# Fitting an antibody Fv to CyaY

The site on the iron-sulfur cluster assembly protein CyaY poses a mixed chemical problem. Aromatic and aliphatic side chains lie among acids, bases and exposed loop backbone, so a binder must cover the greasy patches without stranding polar groups away from water. Nothing here is assayed: structures and binding effects alike are a model's predictions.

Target: MKDHEYHALTDAFFQYVEDTVDAGYPDIDCERAGGVLTLSFENKTKVIINKQEPLHQIWVATRENGFHFELQGESWIDNRFGHELKTLLSKACTTQAGEPVQFP

Starting Fv: VH: QVQLVQSGAEVKKPGASVKVSCKASGYTFTIYTLNWMRQAPGQGLEWMGWINLNLGTTTYADKFQGRVTFTLDTSISTAYMELSRLRSDDTAVYYCARLGFPLDQEGGVKWGQGTLVTVSS VL: DVVMTQSPLSLPVTLGQPASISCRSSQSLVDDFGFHELHWYLQKPGQSPQLLIYLHDNRAWGVPDRFSGSGSGTDFTLKISRVEAEDVGVYYCMQQFGRTNTFGQGTKLEIK

The two are predicted to dock like this:
Amino acid sequence: MKDHEYHALTDAFFQYVEDTVDAGYPDIDCERAGGVLTLSFENKTKVIINKQEPLHQIWVATRENGFHFELQGESWIDNRFGHELKTLLSKACTTQAGEPVQFP
Amino acid sequence: QVQLVQSGAEVKKPGASVKVSCKASGYTFTIYTLNWMRQAPGQGLEWMGWINLNLGTTTYADKFQGRVTFTLDTSISTAYMELSRLRSDDTAVYYCARLGFPLDQEGGVKWGQGTLVTVSS
Amino acid sequence: DVVMTQSPLSLPVTLGQPASISCRSSQSLVDDFGFHELHWYLQKPGQSPQLLIYLHDNRAWGVPDRFSGSGSGTDFTLKISRVEAEDVGVYYCMQQFGRTNTFGQGTKLEIK
């Protein structure tokens, strides 16, 4: 995968997360700074999503753990635990928000 | 409650293959990954790899690459581990397990009961 | 692969006394977020392994507070403040830092 393809995919994903949070979850604050997207919850915890361009990865830190997602086919898969990105993010955000949060 | 129930013990000859099943119940099968481990008699645990149960993507430990295949049948919430070209030192108890995060109420870490595979001539 | 080395491999303990198990990794298990990807399992006789400690120092749900984990980088310790009869079994450390997982050799805890 070339760097411009990586950025096209990851920028679209960041925008998707921002749009989803802004449209449906007013109690979650979403802030983008460069290659980092930060979700802040009412309980003062965060989910941090950042680009790792040299590795062509998306890194996610939740309250519970950190994850390193690689593109496998059309899906981002964490290379340590095997979770899919949208599923992991949905579960982490649901836990930290205290209400259902979905990234379909 | 969350359960992982494995197929019964098997006896195989060197050069054969074995396919161990792992049936899940009490949670949404496709949301989690499933890991496979083995334990030779009197020895420690050895990780063989994982499979993503939604996508079917796999990672295999280098030692088993080329001999092991993980598959799944989501219609019956069942995963399979097939190990080919068996040798006597493949004699072990084989486990399926959920080992990853998140550690939520639906089921944190859970191991199957184990399947003894004996390889002897 | 990350090599995990446990000591001791055999640990006889008097009932009610403390026990300590060491685990050393061949490389640091601290990720870029500060998580120590080191976990402890107990395999009781005739049973499948069960999680005791995750991310080096967090007790799994239902694990008694006499179990604790500590350490950093490459050196980790599991402690049992007062050993009970139900603590008998083989203790394993496991790393999930890289693309592969590996277990230590195991420490067999017995009441002497």

Numbering is sequential along each chain, not by an antibody scheme. Binder residues carry VH or VL, and unprefixed residues belong to CyaY. Each design is made from, and compared with, the best so far, called the baseline.

## VH L55V + VL D32E

We begin with VH L55V + VL D32E, which is predicted to enhance binding. In CDR-H2, leucine lies against I77 and E84, while the smaller valine keeps only I77. In CDR-L1, glutamate preserves the aspartate's contact with W59 and adds a hydrogen bond to H68, plausibly through its longer reach. Neighboring VL F33 also gains H68. Neither mutation can be credited alone, and both enter the baseline.

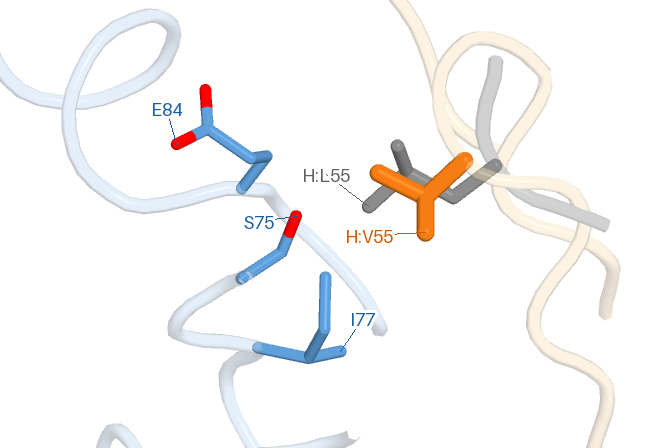
VH L55V near S75, I77 and E84, with the old side chain gray, the new one orange and target residues blue. Here and below, any dashes link polar atoms that lie close in one sampled model; the text goes by what most predictions agree on, which may be fewer bonds.

## VL F97G

The VL F97G variant seems, by prediction, to bind far less strongly than the baseline. This CDR-L3 position only grazes R80 before and after, and new contacts even appear elsewhere, so the contacts do not explain the loss. Perhaps the ring supports the loop's shape, which flexible glycine cannot. The phenylalanine stays.

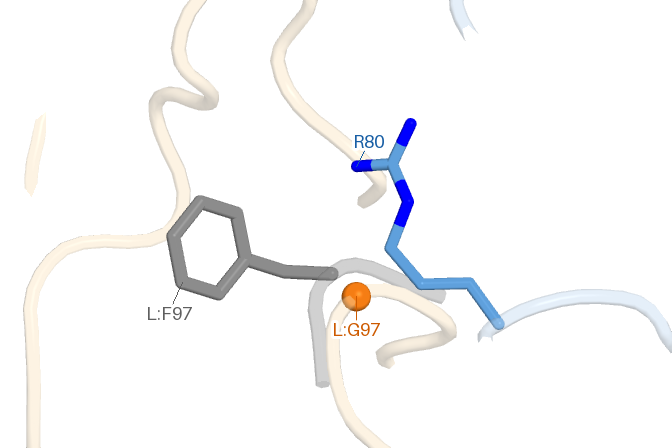
VL F97G beside R80.

## VL Q96V

Our read on VL Q96V: probably a large loss in predicted affinity. The CDR-L3 glutamine rests against F81, and with valine the complex cannot be modelled reliably. A shorter, branched side chain may miss the ring or disturb the loop, so a more hydrophobic residue is not automatically a better partner for an aromatic. The baseline stands.

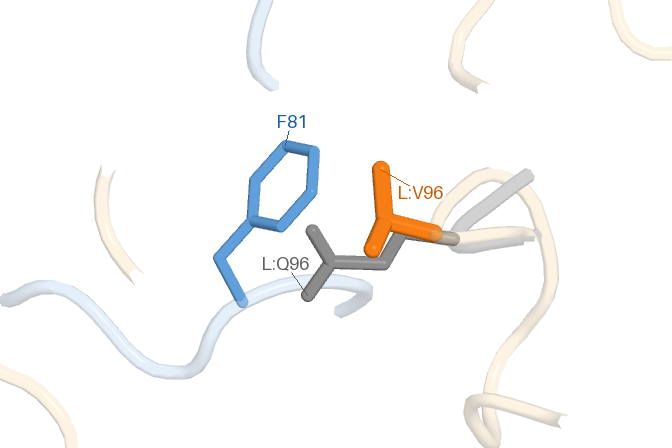
VL Q96V near F81, overlaid on the baseline pose.

## VH F101T + VL L55D + VL R99Y

Here the Fv carries VH F101T + VL L55D + VL R99Y, which greatly underperforms the baseline in predicted binding. Beforehand, VH F101 in CDR-H3 meets N65, F67 and H83, VL L55 in CDR-L2 touches N65, and VL R99 in CDR-L3 forms a salt bridge with E70. No dependable pose emerges afterward. Packing and charge change together, so we cannot apportion the loss, and none of the mutations is kept.

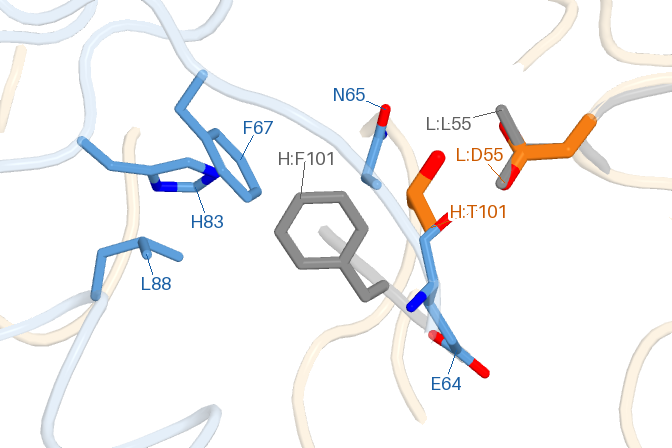
VH F101T + VL L55D near E64, N65, F67, H83 and L88, overlaid on the baseline pose.

## VH Y32I + VL R99T

For VH Y32I + VL R99T, the prediction is sharply reduced binding. In CDR-H1, isoleucine loses the tyrosine's faint contact with K91. Threonine lies against N79 but gives up the arginine's salt bridge to E70. That missing charge pair likely contributes, although the tyrosine may matter too. Both mutations are dropped.

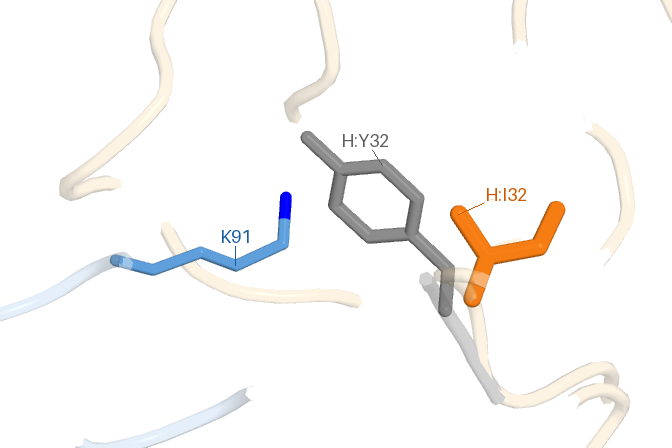
VH Y32I beside K91.

## VH N52I + VL G98F

It seems from the model that VH N52I + VL G98F binds less strongly than the baseline. The CDR-H2 asparagine hydrogen-bonds to the backbone of G82, whereas isoleucine has no polar side-chain group and leans on I77. In CDR-L3, glycine skims R80 and phenylalanine finds no lasting partner. VL F33 also loses H68. The new packing, including VH W50 against R80, apparently fails to compensate, and the baseline holds.

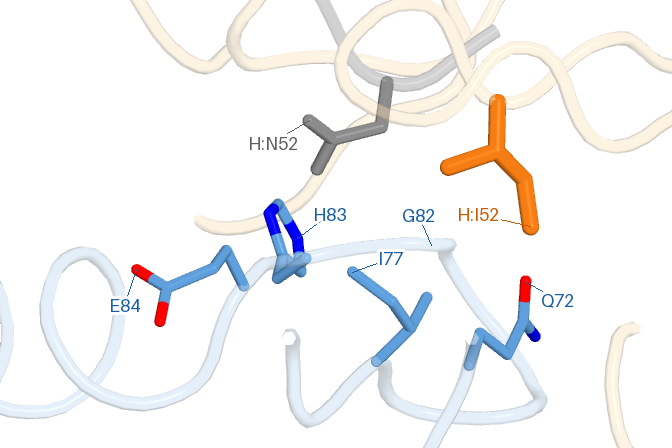
VH N52I among Q72, I77, G82, H83 and E84.

## VH T57V + VL F33G

The computed reading of VH T57V + VL F33G is a probable steep loss in affinity. VH T57 in CDR-H2 only brushes Q72, but VL F33 spreads across W59, A61, G66, F67 and H68. The variant has no trustworthy placement. Removing the ring is the likelier cause, since glycine leaves that patch uncovered, but this pair does not isolate it. We keep the baseline.

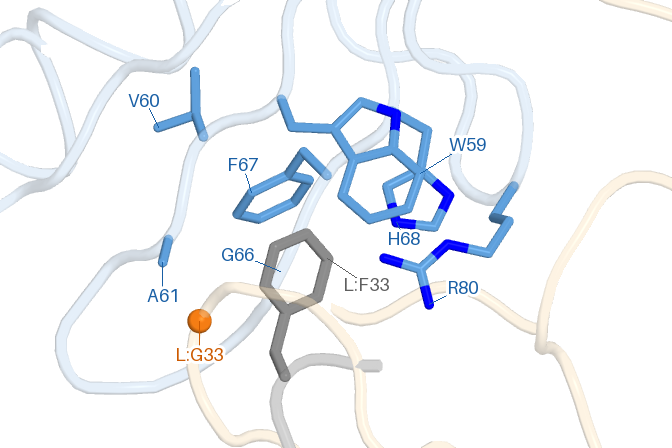
VL F33G facing W59, V60, A61, G66, F67 and H68.

## VH F101Y + VL F35H

Carrying VH F101Y + VL F35H, the binder falls far short of the baseline in predicted binding. The original rings flank one target loop: VH F101 meets N65 and F67 as well as H83, while VL F35 in CDR-L1 covers E64, N65 and G66. Both replacements are aromatic but more polar, and no reliable pose results. Burying an unpaired hydroxyl or ring nitrogen may be costly. Both phenylalanines remain.

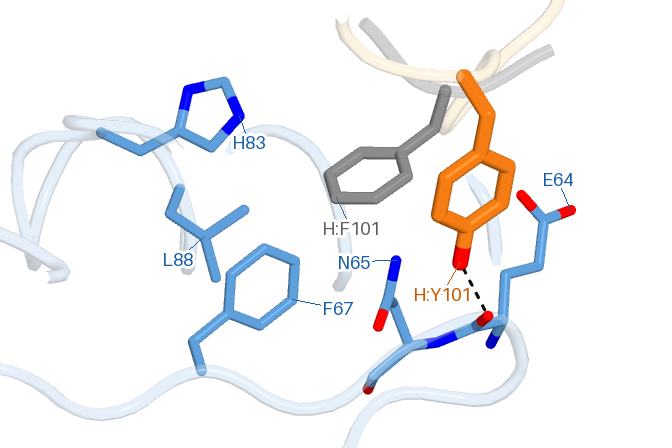
VH F101Y near E64, N65, F67, H83 and L88.

## VH Y32F + VL F33Y + VL R99V

Consider VH Y32F + VL F33Y + VL R99V: the predicted call is much weaker binding. The design removes a hydroxyl near K91, adds one to the ring on the W59 patch, and deletes the charge that pairs with E70. Its placement is too uncertain to give new contacts, so we cannot say whether VL F33Y alone would be tolerated. Nothing carries forward.

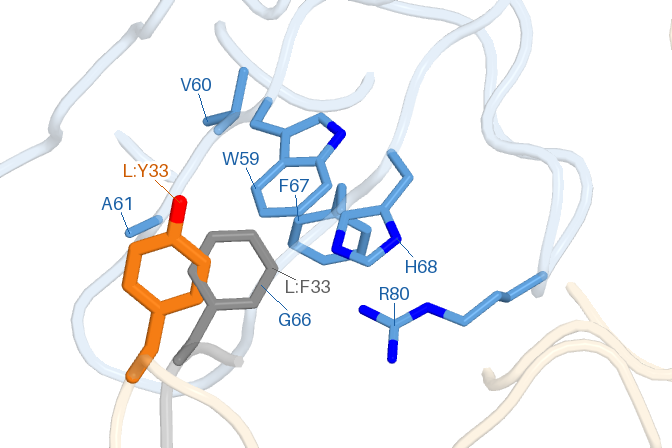
VL F33Y facing W59, V60, A61, G66, F67 and H68.

## VH W50D + VL D31L + VL F35N

The VH W50D + VL D31L + VL F35N variant appears, as modelled, to bind far more weakly. VH W50 in CDR-H2 has no persistent target contact in this baseline, though it may support the Fv itself. In CDR-L1, leucine cannot reproduce the aspartate's salt bridge to R80, and asparagine offers E64, N65 and G66 less surface than a ring. Without a credible pose, all three remain suspects and are discarded.

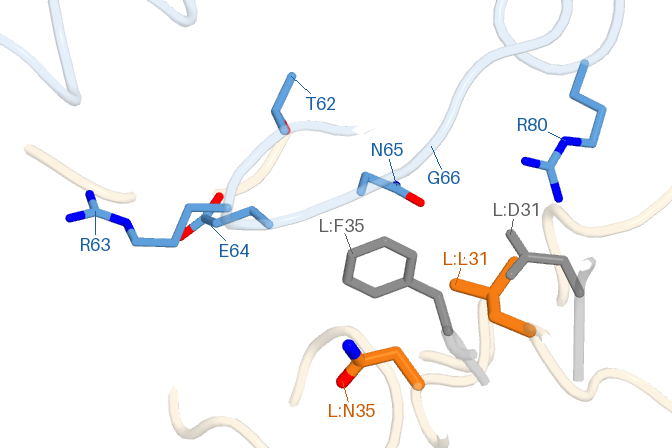
VL F35N + VL D31L near E64, N65, G66 and R80, overlaid on the baseline pose.

## VH N52D + VH L103I + VL D31E

Our reading of VH N52D + VH L103I + VL D31E: probably a major drop in computed affinity. The original residues respectively hydrogen-bond to the G82 backbone, graze E64 from CDR-H3, and pair with R80. The swaps look conservative, yet the variant cannot be placed with confidence. Aspartate lacks the amide's hydrogen-bond donor, isoleucine branches earlier, and glutamate shifts the charge outward. Any of these might spoil the fit, and the baseline is unchanged.

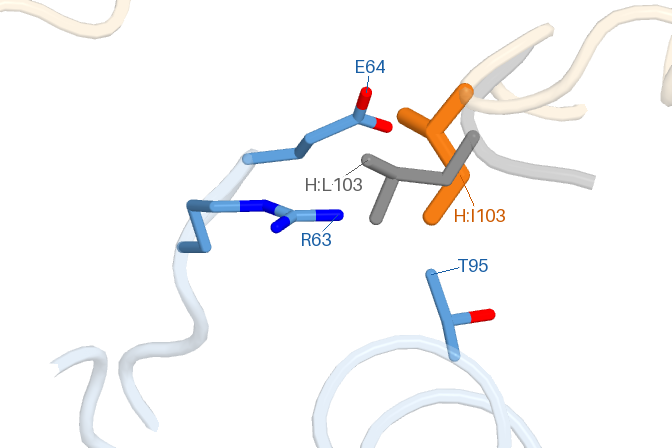
VH L103I near R63, E64 and T95, overlaid on the baseline pose.

## VH I31Y + VL F33L + VL G98Q

With VH I31Y + VL F33L + VL G98Q, the Fv heavily underperforms the baseline in modelled binding. VH I31 in CDR-H1 and VL G98 have only glancing contacts, with K91 and R80 respectively, and both become bulkier. Leucine keeps VL position 33 hydrophobic but lacks a flat face for the W59 patch. Crowding or poorer packing could be responsible, but there is no secure pose to inspect. The design is set aside.

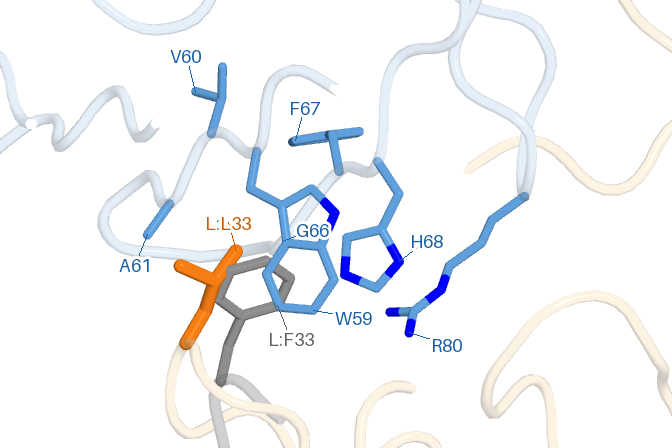
VL F33L facing W59, V60, A61, G66, F67 and H68.

## VL R99S

Now take VL R99S, predicted to reduce binding. The salt bridge to E70 disappears, and serine scarcely reaches N79. Added packing elsewhere, VH P102 on K91 and VL D31 on R80, does not make up the difference. This single mutation isolates the arginine and suggests that its charge pair is valuable, so VL R99 stays.

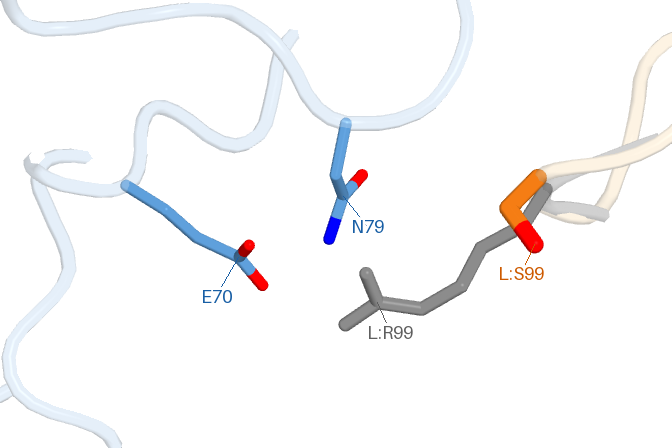
VL R99S beside E70 and N79.

## VH I31D

The VH I31D variant seems, by prediction, to bind more strongly than the baseline. Isoleucine hardly engages K91, whereas aspartate forms a salt bridge with it and sits against both T87 and K91 on the target helix. VH T57 also gains contact with I77. A carboxylate plausibly suits this lysine better than a hydrocarbon does. VH I31D joins the baseline.

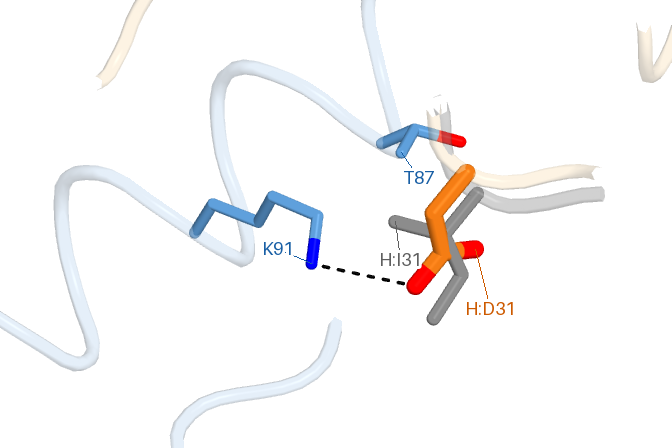
VH I31D beside T87 and K91.

## VH L103R + VL G98K

The model's read on VH L103R + VL G98K: probably a loss in affinity. In this baseline, VH L103 hydrogen-bonds through its backbone to E64. Arginine forms a salt bridge with E64 but also approaches the positive R63. Lysine merely skims R80, where glycine skims both N79 and R80. Elsewhere, VH D104 gains a salt bridge to K91 and VH F101 loses F67. Repulsion may outweigh the new pairs, a reminder to check every neighbor of an added charge. Neither mutation is retained.

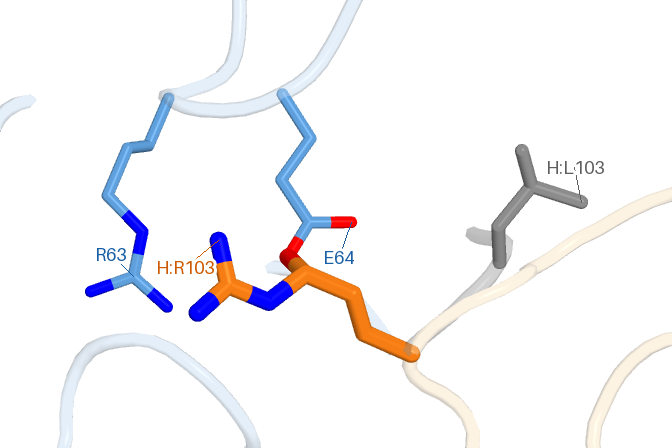
VH L103R beside R63 and E64.

## VH L53S + VH P102G + VL R99K

Here the binder carries VH L53S + VH P102G + VL R99K and trails the baseline widely in predicted binding. VH L53 in CDR-H2 has no regular target partner, VH P102 in CDR-H3 rests on K91, and VL R99 engages E70 and N79. The variant's pose is unresolved. Glycine may loosen CDR-H3, and lysine keeps arginine's charge without its geometry, but neither effect is isolated. The baseline remains.

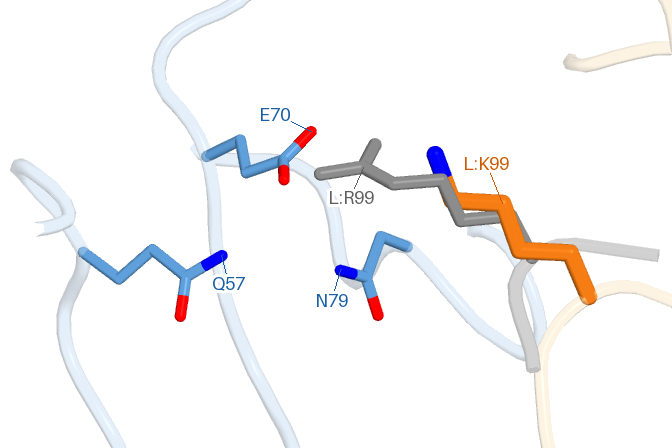
VL R99K near Q57, E70 and N79.

## VH T57V + VH Q105P + VL E37Q

For VH T57V + VH Q105P + VL E37Q, the predicted call is enhanced binding. Valine keeps the threonine's contacts with Q72 and I77. In CDR-H3, proline gives up the glutamine's packing on K91 and its hydrogen bonds to the K91 backbone and T95. In CDR-L1, VL E37Q trades a salt bridge with R80 for a hydrogen bond to N65. Contact with F67 passes from VH F101 to VL F33, and VL E32 loses packing on H68.

These contacts do not readily explain the gain. Proline may stiffen its loop, or a neutral amide may be cheaper to bury. All three mutations are kept, and the presence of VH T57V strengthens our earlier suspicion of VL F33G.

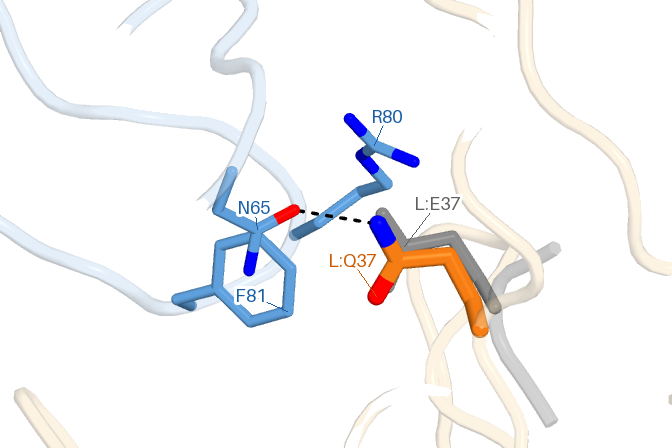
VL E37Q near N65, R80 and F81.

## What CyaY asks of a binder

The best design is VH I31D + VH L55V + VH T57V + VH Q105P + VL D32E + VL E37Q. It is predicted to bind far better than the starting Fv, with a confidently modelled interface.

Final Fv: VH: QVQLVQSGAEVKKPGASVKVSCKASGYTFTDYTLNWMRQAPGQGLEWMGWINLNVGVTTYADKFQGRVTFTLDTSISTAYMELSRLRSDDTAVYYCARLGFPLDPEGGVKWGQGTLVTVSS VL: DVVMTQSPLSLPVTLGQPASISCRSSQSLVDEFGFHQLHWYLQKPGQSPQLLIYLHDNRAWGVPDRFSGSGSGTDFTLKISRVEAEDVGVYYCMQQFGRTNTFGQGTKLEIK

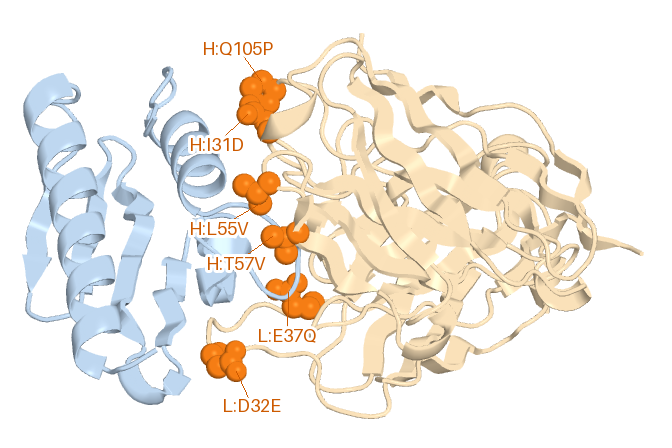
The final complex, with CyaY pale blue, the Fv pale orange and side chains that differ from the start as orange spheres.

The predictions favor phenylalanines at VL 33, over the W59 patch, at VL 35, along E64 to G66, and at VH 101, now against H83, L88 and K91. Evidence for each comes from contacts and combined mutations. Single mutations support keeping VL Q96 against F81, and VL F97 despite its minimal target contact.

Around these, the predictions favor matched charges: VL R99 for E70, VL D31 for R80, and VH D31 for K91, alongside VH D104 and VH E106. Hydrogen bonds link VH N52 to the G82 backbone, VL E32 to H68 and VL Q37 to N65, while VH W50 and the valines at VH 55 and VH 57 cover I77.

They argue against shrinking the phenylalanines or making them more polar, removing the arginine opposite E70, and adding positive charge near R63 and R80. Even conservative swaps deserve caution where a side chain already has a well-matched partner.